The target was a SiaC family regulatory phosphoprotein domain-containing protein from unclassified Bacteroidota.

Target sequence: MRKLIIDQTLNSPRVIFDPEINRFEISGESRPSDVATFYLEILKWFDDYASYLNKSQELKEPVVFNFDLEYFNSSSAKYILDFVKQIGDVRSKGKNLAIKWHYDKDDLDMLQVGHEMSKISRTPFDYVQKDIE

Starting antibody Fv, numbered sequentially along each chain: VH: DVQLQESGPSLVKPSQTLSLTCSVTGDSISIGILSWIRKFPGNRLEYMGYVKRSGRTYYNPSLKSRISITRDTSKNQYYLDLNSVTTEDTATYYCANLSRGYWGQGTLVTVSA VL: DIVLTQSPATLSVTPGNSVSLSCRASQSVDFFLHWYQQKSHESPRLLIKYTSELASGIPSRFSGSGSGTDFTLSINSVETEDFGMYFCQQRNYRHYTFGGGTKLEIK

All structures and effects on binding described here came from computational prediction, not laboratory measurement.

## Variant 1

In our computational screen, heavy arginine 56 to lysine with heavy glycine 101 to valine was predicted to weaken binding greatly. Heavy Arg56 (CDR-H2) had formed a salt bridge with target Glu70, while heavy Gly101 (CDR-H3) made no stable contact. No reliable complex emerged. Since lysine preserves the charge, valine may have been responsible by distorting the loop.

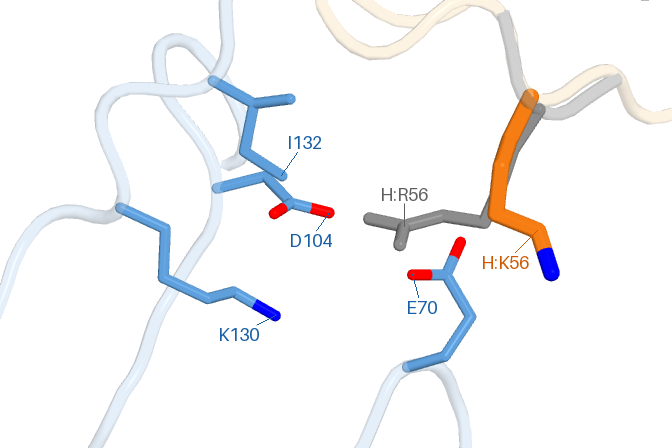
Heavy arginine 56 to lysine, superposed on the earlier pose near target Glu70 and Asp104, with the old side chain gray, the new orange and target residues blue. The close-ups each come from a single predicted structure, whose polar contacts are dashed; a bond that most other predictions lack is treated as absent in the text.

## Variant 2

Heavy glycine 32 to leucine gave a probable large impairment. The backbone of this CDR-H1 glycine had hydrogen-bonded to target Asp106, and the mutant could not be placed confidently. A bulky side chain may not have fitted so close to that target loop.

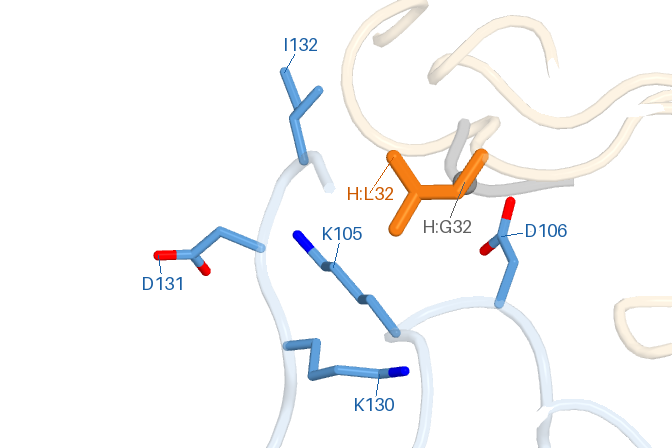
Heavy glycine 32 to leucine near target Lys105, Asp106 and Ile132.

## Variant 3

Light aspartate 30 to leucine with light tyrosine 93 to aspartate was predicted to benefit binding, and this became the working design. Light Leu30 (CDR-L1) packed against target Ala77, a nonpolar contact the aspartate had lacked. Light position 93 (CDR-L3) lost its hydrogen bond and packing with target Ser74, only grazing Tyr71 and Asn73.

The pose shifted: light Phe31, Phe32 and Tyr50 gained packing on target Ile120, Ala77 and Glu116, respectively, while heavy Gly32 lost its hydrogen bond. Broader coverage of the helices may explain the gain, which could not be assigned to either mutation.

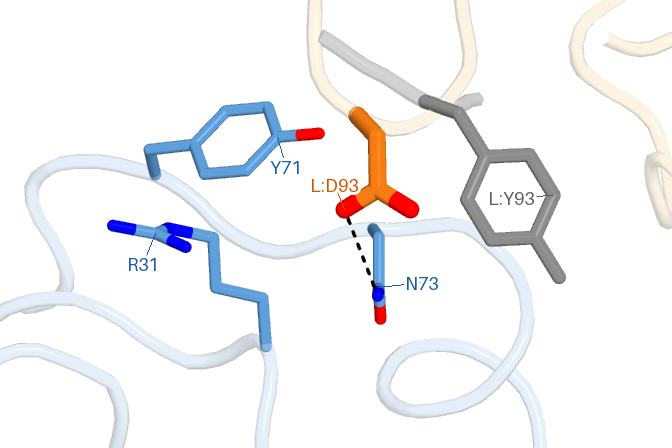
Light tyrosine 93 to aspartate near target Tyr71 and Asn73, with the old binder superposed on the new pose.

## Variant 4

Computed against the working design, heavy serine 99 to arginine was strongly negative for binding. The CDR-H3 serine had lightly touched target Leu108 and Asp109, and arginine left no credible pose. Its size probably outweighed any attraction to the aspartate.

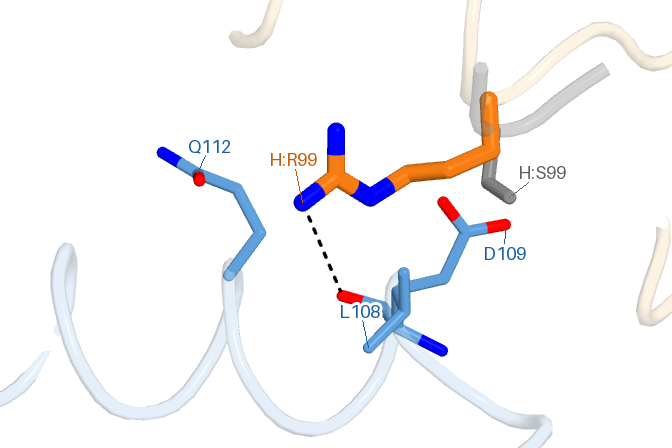
Heavy serine 99 to arginine near target Leu108, Asp109 and Gln112.

## Variant 5

In our screen, heavy glycine 32 to alanine with light phenylalanine 31 to isoleucine was predicted to leave binding about unchanged. In a shifted pose, heavy Ala32 restored the backbone hydrogen bond to target Asp106. Light Ile31 kept packing on target Glu116 but exchanged Ile120 for Gln112, and light Leu30 and Phe32 left target Ala77. Gains and losses apparently balanced, and neither mutation was kept.

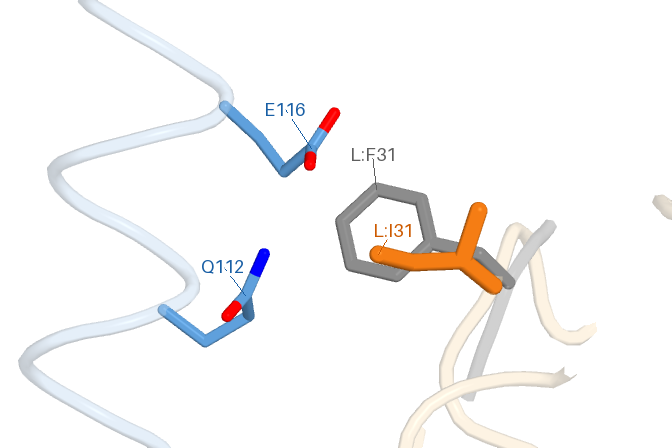
Light phenylalanine 31 to isoleucine near target Gln112 and Glu116, with the old binder superposed on the new pose.

## Variant 6

Heavy leucine 98 to glutamine with light valine 29 to isoleucine gave a probable improvement, and both were carried forward. Heavy position 98 (CDR-H3) had no persistent target contact before or after, and light position 29 (CDR-L1) still only brushed target Ser74. The contacts did not explain the gain.

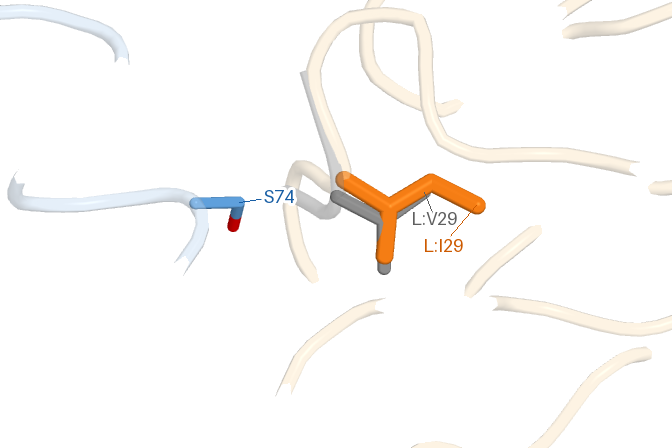
Light valine 29 to isoleucine near target Ser74.

## Variant 7

For binding to the target, light aspartate 93 to leucine was predicted to be beneficial, and it joined the working design. The aspartate had hydrogen-bonded to target Tyr71, whereas leucine packed against Tyr71, Phe72, Asp109, Met110 and Val113. This largely hydrophobic patch probably suited leucine better than a carboxylate, which is costly to bury and may have been repelled by target Asp109.

Elsewhere, heavy Ser54 gained hydrogen bonds to target Asp106 and heavy Lys52 packed on target Asp107, while light Asn92 lost a hydrogen bond to the target Ser74 backbone.

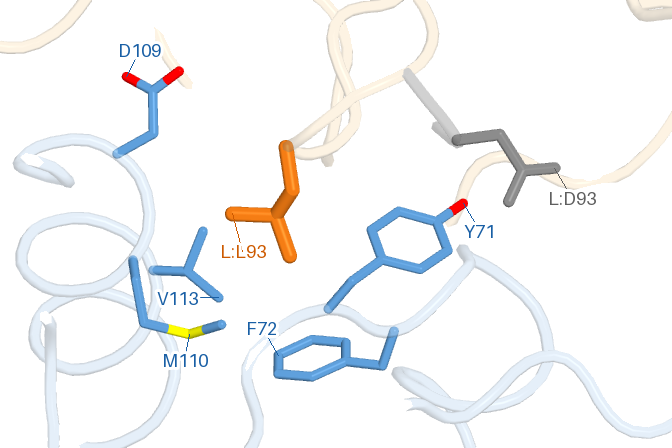
Light aspartate 93 to leucine among target Tyr71, Phe72, Asp109, Met110 and Val113.

## Variant 8

Heavy isoleucine 33 to histidine with light asparagine 92 to tyrosine was computed to be strongly negative for binding. Heavy Ile33 (CDR-H1) had skimmed target Asp106, Asp107 and Asp109. Light Asn92 (CDR-L3) had packed on target Asn73 and Ser74 and hydrogen-bonded to the serine. No dependable pose remained, and either new ring could have crowded the interface.

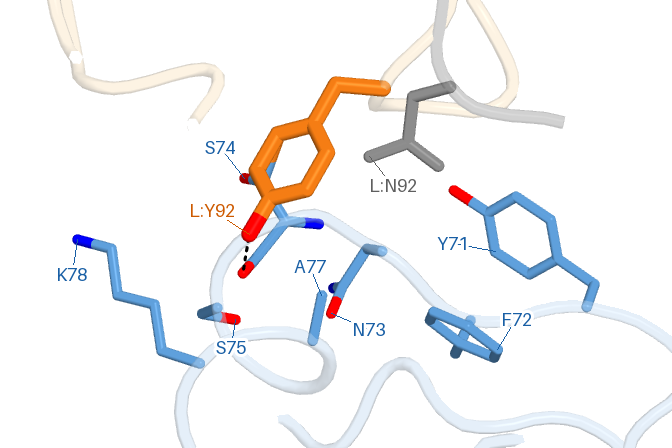
Light asparagine 92 to tyrosine near target Asn73, Ser74 and Ala77.

## Variant 9

Our screen predicted that heavy glycine 32 to arginine with light leucine 93 to isoleucine would greatly weaken binding. The complex could not be modelled confidently. Arginine placed bulk beside target Asp106, where leucine alone had already been damaging. Isoleucine, branched nearer the backbone, might also have fitted the hydrophobic patch poorly, but it was not tested alone.

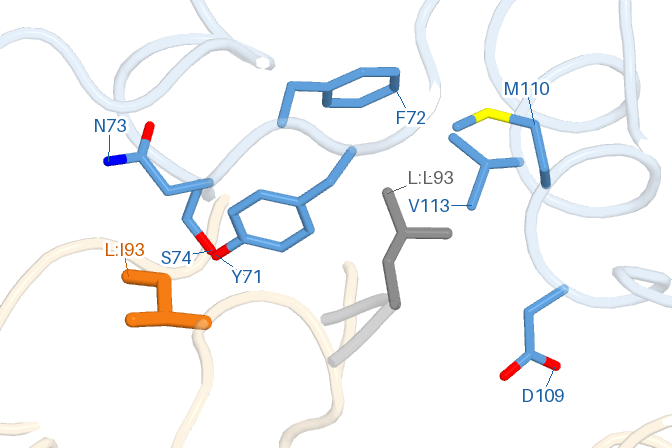
Light leucine 93 to isoleucine, superposed on the earlier pose near target Tyr71, Phe72, Met110 and Val113.

## Variant 10

Heavy arginine 56 to lysine with light asparagine 92 to aspartate was a probable wash and was not retained. Heavy Lys56 preserved the salt bridge to target Glu70, adding to the suspicion of valine in variant 1. Light Asp92, similar in size to asparagine, stayed against target Asn73 and Ser74 but moved its hydrogen bond to Tyr71. Heavy Ser54 lost its bonds to target Asp106.

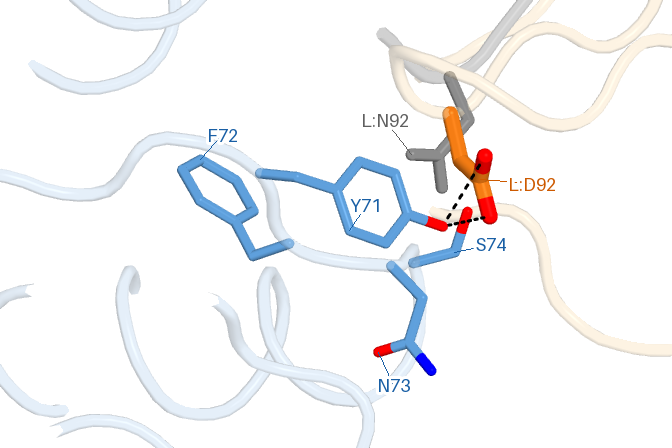
Light asparagine 92 to aspartate near target Tyr71, Asn73 and Ser74.

## Variant 11

Heavy serine 99 to arginine with light tyrosine 96 to lysine was predicted to be detrimental to binding. Heavy Ser99 and light Tyr96 (CDR-L3) had both hydrogen-bonded to target Asp109. Neither replacement formed a salt bridge there: arginine packed on target Leu108, and lysine scarcely reached Asp109. Well-placed hydroxyls seemed more useful here than added positive charge.

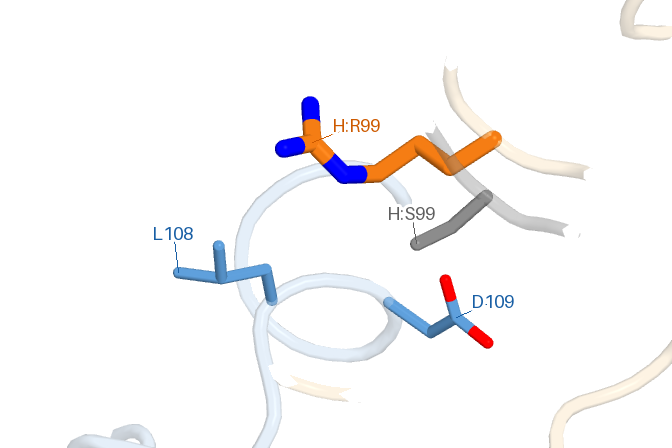
Heavy serine 99 to arginine near target Leu108 and Asp109.

## Variant 12

Compared with the working design, heavy arginine 53 to leucine was computed to be flat for binding and was set aside. This CDR-H2 position kept its backbone hydrogen bond to target Asp106, which needs no particular side chain. Leucine added packing on target Asp106 and Ile132, and heavy Lys52 gained a salt bridge to target Asp104, perhaps offset by heavy Ser54 losing its hydrogen bonds.

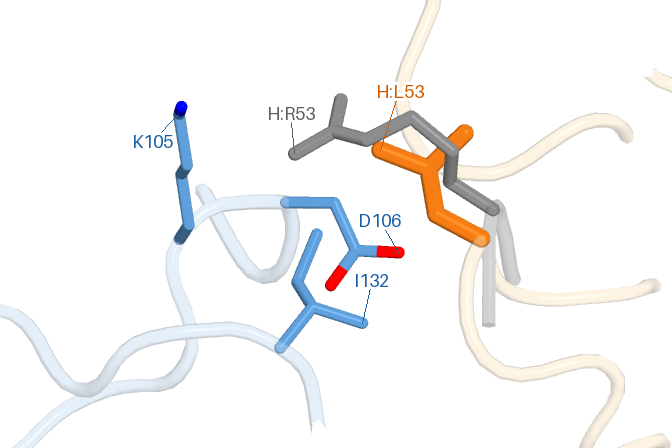
Heavy arginine 53 to leucine near target Lys105, Asp106 and Ile132.

## Variant 13

In our screen, heavy arginine 56 to glycine with light asparagine 92 to methionine was predicted to weaken binding greatly. Glycine removed the salt bridge to target Glu70. Methionine extended its packing to target Ala77 but lost the Ser74 hydrogen bond, and neighboring light Leu93 lost contact with target Asp109 and Met110. Either mutation could have accounted for the decline.

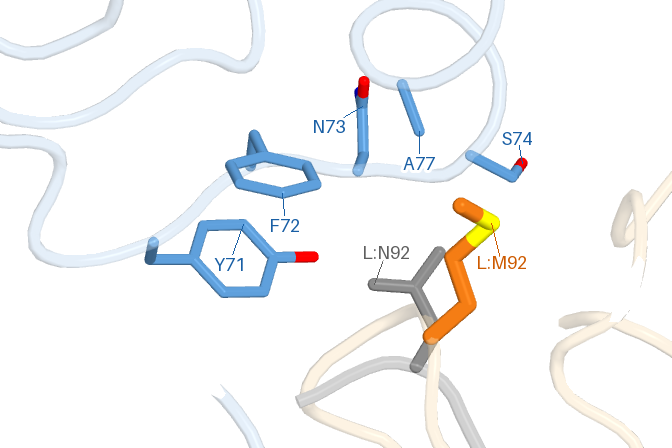
Light asparagine 92 to methionine near target Asn73, Ser74 and Ala77.

## Variant 14

Heavy isoleucine 33 to alanine with light glutamate 53 to threonine probably made little difference to binding, and neither was kept. Heavy Ala33 retained only a marginal contact with target Asp106. Light Glu53 (CDR-L2) had formed a salt bridge with target Lys119 while lying near the like-charged Glu116. Threonine hydrogen-bonded to both, apparently an even exchange.

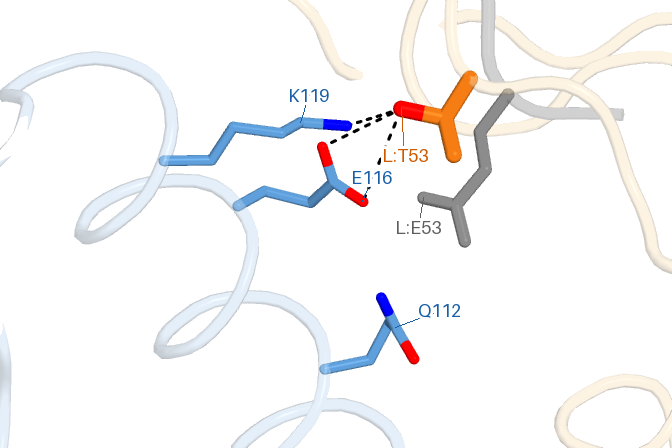
Light glutamate 53 to threonine near target Glu116 and Lys119.

## Variant 15

Light leucine 30 to glutamine with light asparagine 92 to lysine was predicted to be highly detrimental to binding. Light position 30 traded packing on target Ala77 and Lys78 for a hydrogen bond to Glu116, and light Lys92 kept only slight contact with target Ser74. The pose shifted, with heavy Gly32 and Ile33 gaining contacts to target Asp106 while heavy Lys52 and Ser54 lost some. Losing both light-chain footholds on one helix may have dislodged the antibody.

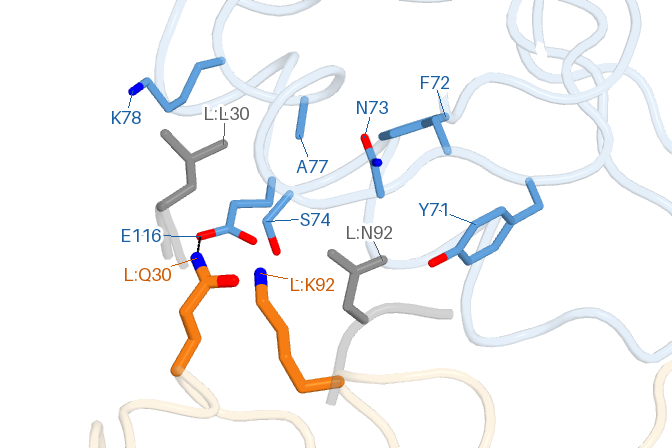
Light asparagine 92 to lysine and light leucine 30 to glutamine near target Ser74, Ala77, Lys78 and Glu116.

## Final design and target preferences

Variant 7 was the best overall, with a confidently modelled interface and much stronger predicted binding than the starting antibody. It carried heavy Gln98 and light Ile29, Leu30 and Leu93.

Final sequence: VH: DVQLQESGPSLVKPSQTLSLTCSVTGDSISIGILSWIRKFPGNRLEYMGYVKRSGRTYYNPSLKSRISITRDTSKNQYYLDLNSVTTEDTATYYCANQSRGYWGQGTLVTVSA VL: DIVLTQSPATLSVTPGNSVSLSCRASQSILFFLHWYQQKSHESPRLLIKYTSELASGIPSRFSGSGSGTDFTLSINSVETEDFGMYFCQQRNLRHYTFGGGTKLEIK

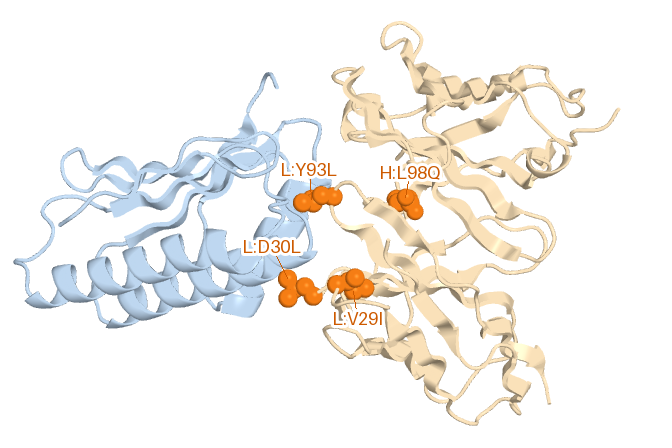
The final complex, with the target pale blue, the binder pale orange and side chains differing from the start as orange spheres.

The predictions favored nonpolar packing from the light chain. The clearest case was leucine at light 93, against target Tyr71, Phe72, Met110 and Val113. Light Leu30, Phe31, Phe32 and Tyr50 covered the helices around target Ala77, Val113 and Ile120.

Acidic target residues were met by polar or basic partners. Target Asp109 engaged heavy Ser99 and light Arg91 and Tyr96, while target Asp106 engaged heavy Ser54 and the heavy 53 backbone. Salt bridges joined heavy Lys52 to target Asp107, light Arg94 to target Glu29, and arginine or lysine at heavy 56 to target Glu70.

The predictions argued against side chains much larger than alanine at heavy 32 and against arginine at heavy 99. On evidence from paired mutations only, they also favored keeping light 92 compact and polar, retaining the charge at heavy 56 and avoiding valine at heavy 101.